# Substitutions in a minibinder against a bacterial VOC family protein

The target is a bacterial VOC family protein.

Target sequence: MGAPVVHWEINSNNAERLQEFYAKLFGWNVNSNNPMHYGLVNTGTEKGAQGGIGQNDPNQPAGPPVLFYMEVPDLQETLNKAVSLGGTIVMQPMEIPNMVTFALFRDPDGNTLGIVKSEEPKPAPRKKTRKAAARKTPKKKSAPKKLRGRKR

Starting binder sequence: MSEKELKREVLKQVEKLHAIEWKRIAKILEKFPELYKKYEKKAEKLLEDMKTALELIPVSNLNHFLMYVSETLKRLKKSAAEDVEEAEAEEAEQ

In silico complex, binder last:
């Protein structure tokens, strides 16, 4: 039972320069066309995790220069376990409605890392209507009877 | 820039990202009409959910919001590509 690394962030005091650096070094496509100038990174491959390159606010303490996020099924359970193992909670679970819930913690050595809640058990294709089992296999008859409706 | 103006500009970018990715998804699905309709509905719902989320979140979360918009759109495209591979395998079986 592992927890994959699914996102990463680099936080910079000069994000534009760093976005250009990685675009030239790795051929990353970096899109910062938004009012926050947050650099959305596409690494150009399906392997590995995607991430972002953000600008530190000069009027605030700098955040962690690099952090990454693990995907877990239950944020609060994971945070509670992290605390029992000597970590601390940096940010309680925060929901972006209908999209994602995430949290931050600090490990016992003081590194700040993130966790995100698994998107949902994707509704299992519970009825794989397309799984030909029902649709196209005449001998499969799996289908129908369910209606039993009757008494059921 | 006011919070309302900032969110309005972010919405424009969300709509642009969504439109670009939908065009890529539609190209993947062009020969599979049933999948096209399935994903068109998914993409429309996703955009509505993104608009709703944007209205509700604090400004401090806008970077994370954009990151997840981008990731979610990429996952939708990946899912569409996987469904096409499955559909192509079913056609070859027949």
């Amino acid at each position: 039972m592992g927890a994959p690394v699914v996102h990463w962030e680099i936080n910079s005091n000069n994000a534009e320069r760093l976005q250009e650096f990685y675009a030239k070094l790795f051929g990353w496509n970096v899109n910062s066309n938004n009012p926050m100038h947050y650099g959305l990174v596409n690494t150009g491959t399906e392997k590995g995790a995607q991430g972002g390159i953000g600008q530190n606010d000069p009027n605030q303490p700098a955040g962690p220069p690099v952090l990454f996020y693990m995907e877990v099924p239950d944020l609060q359970e994971t945070l509670n376990k992290a605390v029992s193992l000597g970590g601390t909670i940096v940010m309680q679970p925060m929901e972006i409605p209908n999209m994602v819930t995430f949290a931050l913690f600090r490990d016992p050595d003081g590194n700040t890392l993130g966790i995100v809640k698994s998107e949902e058990p994707k509704p299992a294709p519970r009825k794989k209507t397309r799984k030909a089992a029902a649709r196209k296999t005449p001998k499969k008859k799996s289908a129908p009877k369910k209606l039993r409706g009757r008494k059921r | 820039m006011s919070e309302k103006e900032l969110k309005r500009e972010v919405l424009k970018q969300v709509e642009k990202l969504h439109a670009i990715e939908w065009k890529r998804i539609a190209k993947i699905l062009e020969k599979f009409p049933e999948l096209y309709k399935k994903y068109e509905k998914k993409a429309e719902k996703l955009l509505e959910d993104m608009k709703t989320a944007l209205e509700l979140i604090p400004v401090s979360n806008l970077n994370h919001f954009l990151m997840y918009v981008s990731e979610t759109l990429k996952r939708l495209k990946k899912s569409a590509a996987e469904d096409v591979e499955e559909a192509e395998a079913e056609e070859a079986e027949q």

Every statement about binding, like every structure described, comes from computation rather than measurement.

1. What happens when binder Asp49 goes to Glu and Lys74 to Gln? Predicted binding is essentially unchanged, and the starting design stays. Either acid at position 49 rests against target Asn98, while position 74 only grazes target Asn42 and Gln50 before and after.

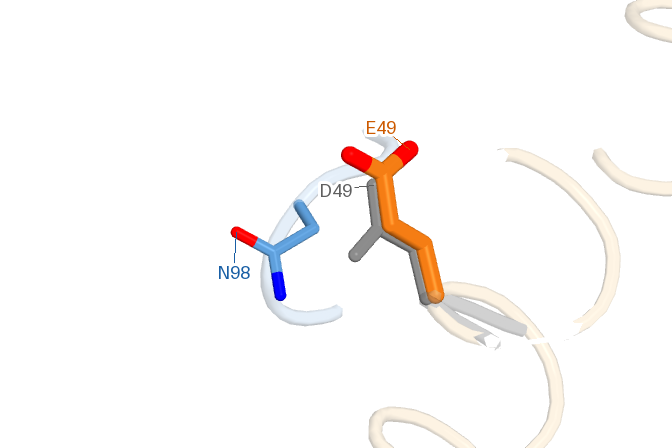
Asp49 to Glu is shown beside target Asn98, with the old side chain gray, the new one orange and the target's residues blue. Each close-up shows one of several predicted models, with close polar atoms joined by dashes; only those that persist from model to model count as bonds in the text.

2. How does Leu17 to Tyr fare in the binder's first helix? It reduces predicted binding and is dropped. The leucine lightly brushes target Asn31 and Leu40. Tyrosine may be too bulky here, but the variant has no reliably modelled position on the target to confirm this.

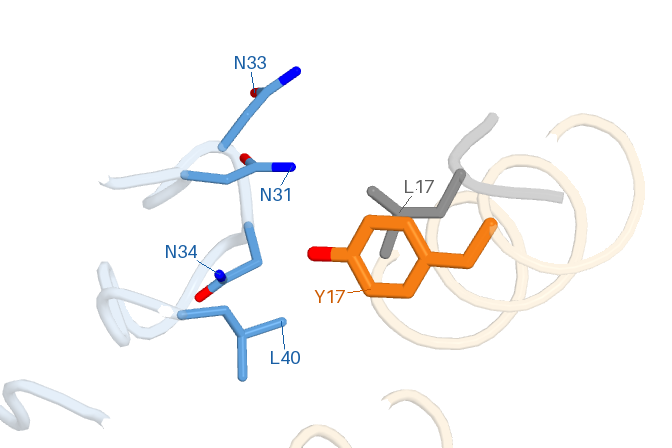
Leu17 to Tyr is shown with target Asn31, Asn33, Asn34 and Leu40.

3. What comes of pairing Gln13 to Phe with Ala81 to Arg? Predicted binding improves, and both substitutions carry forward. Binder Gln13 lies against target Asn33 and Asn34, hydrogen bonding to the Asn33 backbone; phenylalanine gives up that bond but also reaches target Asn31 and Leu40. In the binder's third helix, Arg81 forms a salt bridge with target Glu46, where alanine has no lasting contact. Either change could account for the gain.

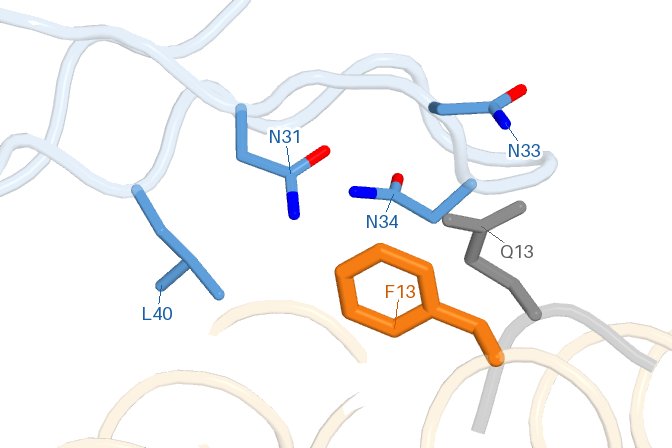
Gln13 to Phe is shown with target Asn31, Asn33, Asn34 and Leu40.

4. Does Ala89 to Tyr matter? Predicted binding stays level with the best design so far, so alanine remains. Neither side chain, near the end of the binder's third helix, keeps contact with the target.

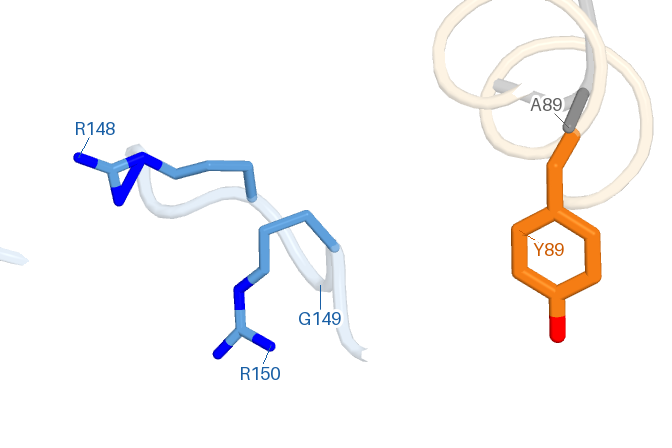
Ala89 to Tyr is shown with target Arg148, Gly149 and Arg150.

5. What does Leu66 to Lys do? Predicted binding is greatly reduced, and leucine stays. From the binder's third helix, Leu66 nestles against target Asn34, Met36 and Tyr38. The variant yields no dependable arrangement of the complex, plausibly because burying a charge in this largely nonpolar patch is costly.

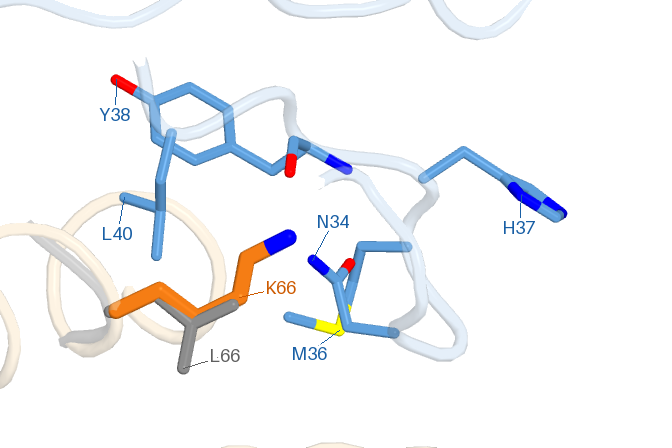
Leu66 to Lys, laid onto the earlier design's pose, is shown with target Asn34, Met36, His37, Tyr38 and Leu40.

6. How do Met67 to Phe and Ala87 to Glu fare together? They sharply reduce predicted binding and are discarded. Binder position 67 keeps target His7 but trades Tyr69 for Leu40, and binder Phe13 loses target Asn31, Asn33 and Leu40. Position 87 loses only a faint touch on target Arg130. A rigid ring replacing flexible methionine may push the binder out of place, though neither substitution is tested alone.

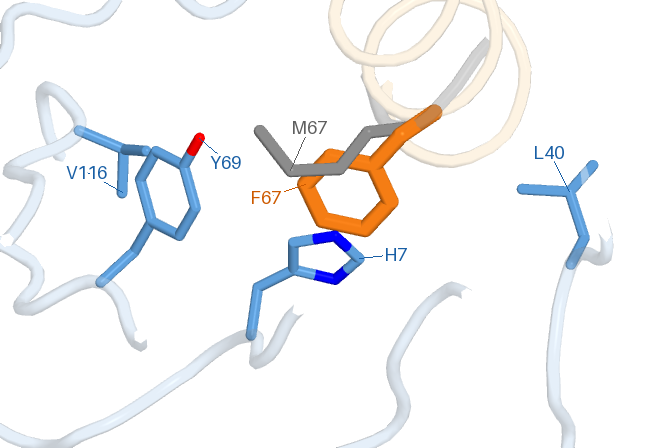
Met67 to Phe is shown with target His7, Leu40, Tyr69 and Val116.

7. What follows from Arg81 to Lys with Glu85 to Ala? Predicted binding is about the same, and neither is adopted. Lysine preserves the salt bridge to target Glu46, suggesting that either positive side chain serves. Binder position 85 has no lasting target contact in either form.

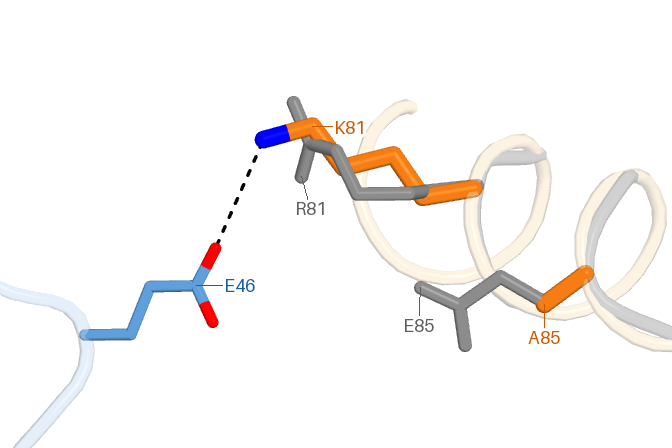
Arg81 to Lys and Glu85 to Ala are shown with target Glu46, the old binder laid onto the new pose.

8. What about Ala89 to Glu? This leaves predicted binding practically unchanged and is not kept. Like alanine and tyrosine at this binder position, glutamate finds no steady partner on the target.

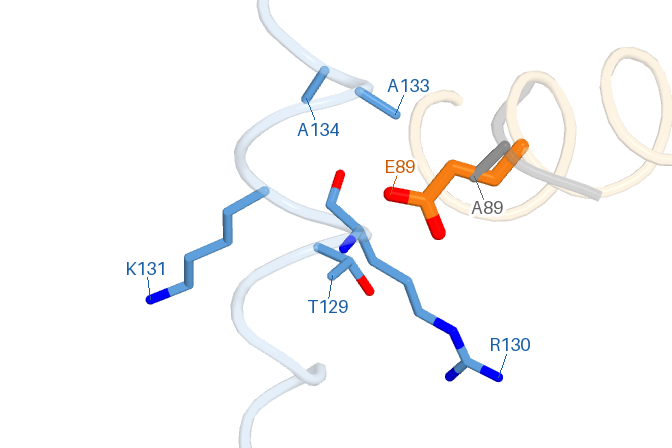
Ala89 to Glu is shown with target Thr129, Arg130, Lys131, Ala133 and Ala134, the old binder laid onto the new pose.

9. How does the design respond to Glu88 to Tyr? Predicted binding is reduced, so glutamate stays. Neither residue holds on to the target, yet the binder shifts: its Phe13 leaves target Asn31, its Leu66 leaves target Tyr38, and its Tyr68 loses a hydrogen bond to the target's Asn98 backbone. Contacts at position 88 do not explain these distant losses.

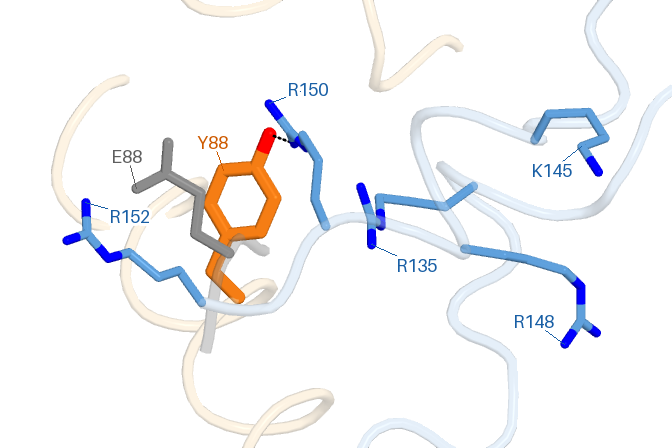
Glu88 to Tyr is shown with target Arg135, Lys145, Arg148, Arg150 and Arg152.

10. What is the effect of His64 to Pro alongside Arg81 to Lys? Predicted binding holds about steady, and the pair is set aside. Binder Pro64 keeps target Phe102 but lacks histidine's hydrogen bond and packing with target Tyr69. Binder Lys81 again pairs with target Glu46.

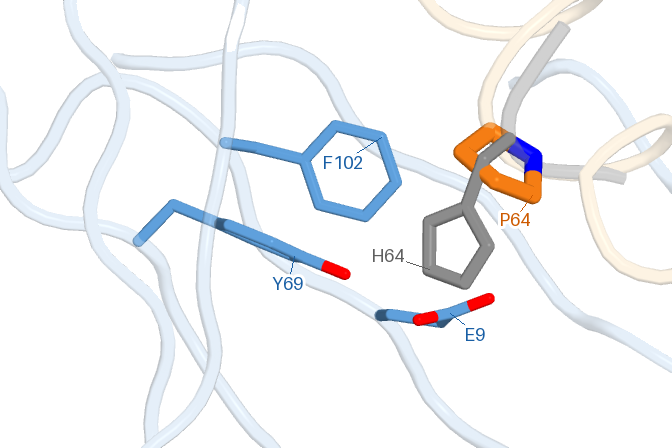
His64 to Pro is shown with target Glu9, Tyr69 and Phe102.

11. Where do Asn63 to Tyr and Glu82 to Tyr lead? Predicted binding is much reduced, and both are dropped. Binder Tyr63 keeps target Tyr38 and adds target Glu9, while Tyr82 just skims target Pro125. Among other shifts, binder Val10 leaves target Met36. Crowding at position 63 is one possible cause, but this trial cannot separate the two substitutions.

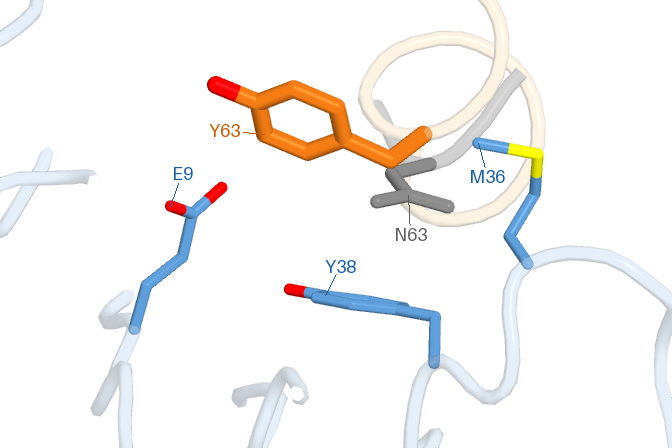
Asn63 to Tyr is shown with target Glu9, Met36 and Tyr38.

12. What does Arg81 to Ile bring? It brings a large reduction in predicted binding, and arginine is retained. Isoleucine cannot form the salt bridge to target Glu46 and finds no other lasting contact. Since lysine is tolerated, a long, positively charged side chain appears to be what matters here.

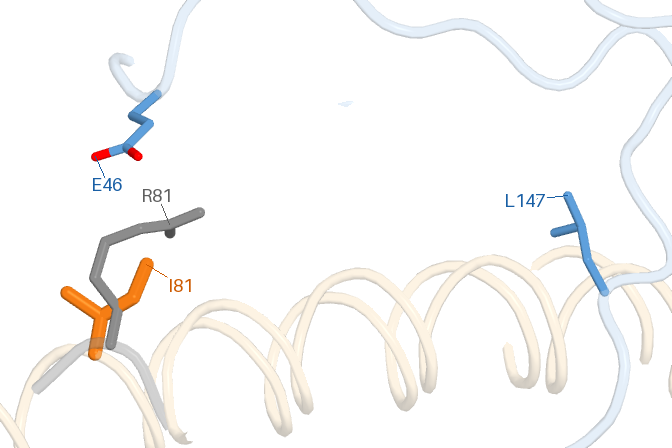
Arg81 to Ile is shown with target Glu46 and Leu147.

13. How does His64 to Pro behave alone? Predicted binding is roughly unchanged, and histidine stays. The hydrogen bond to target Tyr69 goes, along with some packing elsewhere, while binder Met50, Ala53 and Phe65 gain target Met99, Pro97 and Ile96, respectively. These changes may offset one another. Proline usually disrupts helices, but may be tolerated this close to the start of one.

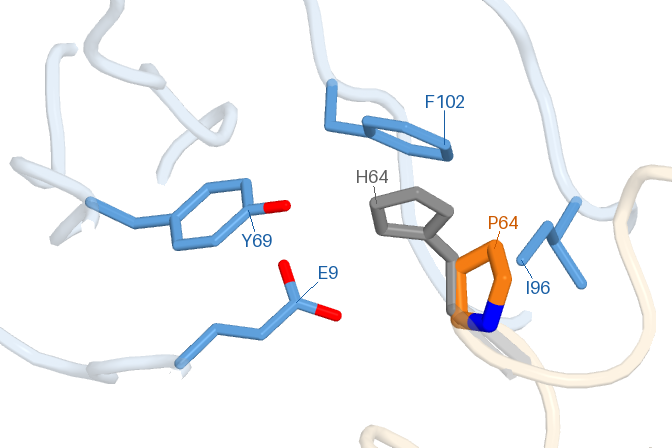
His64 to Pro is shown with target Glu9, Tyr69, Ile96 and Phe102.

14. What results from Tyr68 to Ala? Predicted binding is improved, making this the best design so far. Tyrosine lies against target Met99 and Val100 and hydrogen bonds to the Asn98 backbone, whereas alanine only brushes target Met99, Val100 and Phe102. The binder resettles, losing some contacts while its Leu46, Met50 and Met67 gain target Asn98, Met99 and Phe102, respectively. Removing the ring may allow a closer fit that outweighs the lost bond.

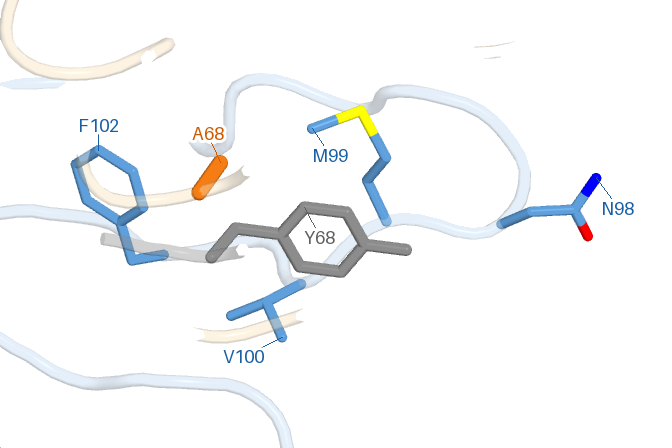
Tyr68 to Ala is shown with target Asn98, Met99, Val100 and Phe102.

15. Does Asn61 to Met make a difference? It improves predicted binding and is carried forward. At the start of the binder's third helix, asparagine touches target Met94, while methionine lies against target Phe102. A flexible, nonpolar side chain probably suits this hydrophobic surface better than an amide does. Binder Ala53 and Leu56 also settle onto target Pro97.

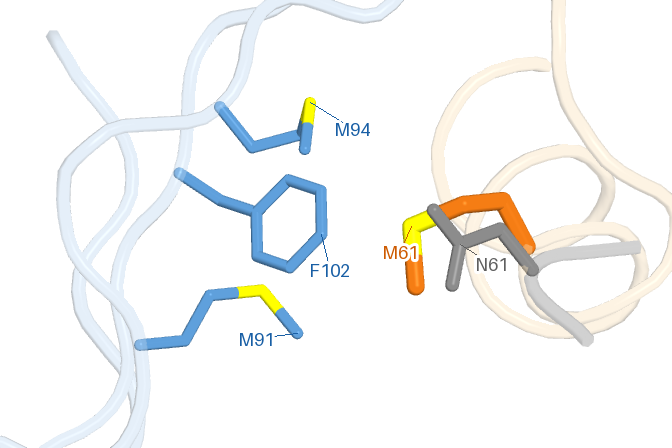
Asn61 to Met is shown with target Met91, Met94 and Phe102.

16. What happens with binder Leu62 to Phe and Glu71 to Ile? Predicted binding is improved, and both are kept. Position 62 contacts target Met36 either way. Binder Glu71 sits against target Val6 and Val100, close to the like charge of the target's own Glu71; isoleucine instead meets target His7 and Val116. Binder Lys74 gains a hydrogen bond to the target's Gly48 backbone, and binder Lys77 a salt bridge with target Glu46. Relief of charge repulsion is a plausible reason, although neither substitution is isolated.

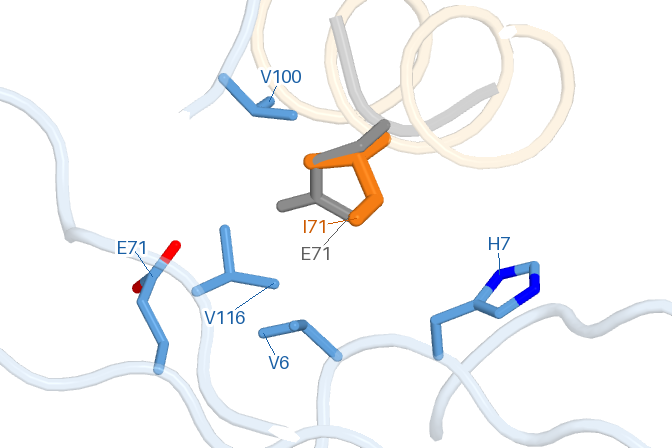
Binder Glu71 to Ile is shown with target Val6, His7, Glu71, Val100 and Val116.

The best design overall combines Gln13 to Phe, Asn61 to Met, Leu62 to Phe, Tyr68 to Ala, Glu71 to Ile and Ala81 to Arg. Its predicted binding is greatly improved over the start, and its interface is modelled with confidence.

Final binder sequence: MSEKELKREVLKFVEKLHAIEWKRIAKILEKFPELYKKYEKKAEKLLEDMKTALELIPVSMFNHFLMAVSITLKRLKKSAREDVEEAEAEEAEQ

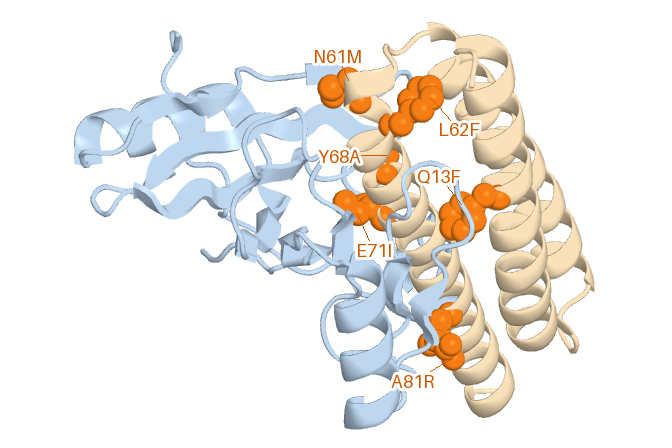
The whole final complex is shown with the target pale blue, the binder pale orange and the side chains that differ from the start as orange spheres.

What does this target want from a binder? The predictions favor a mostly nonpolar face on the third helix: Leu66 against target Met36, Tyr38 and Leu40, Met67 against target His7, Tyr69 and Phe102, and Met61 on target Phe102. They favor a small residue at binder position 68, beside target Met99 and Val100, and arginine or lysine at 81 to pair with target Glu46. Binder Phe13, Phe62 and Ile71 extend the nonpolar surface, though each is supported only as half of a pair.

The predictions disfavor lysine at binder position 66, isoleucine at 81, and tyrosine at 17 or 88. Aromatic rings at 63 and 67 and an acid at 71 are also suspect, on the evidence of paired substitutions. Binder positions 49, 64, 74, 85 and 89 accept the substitutions tried with little change in predicted binding.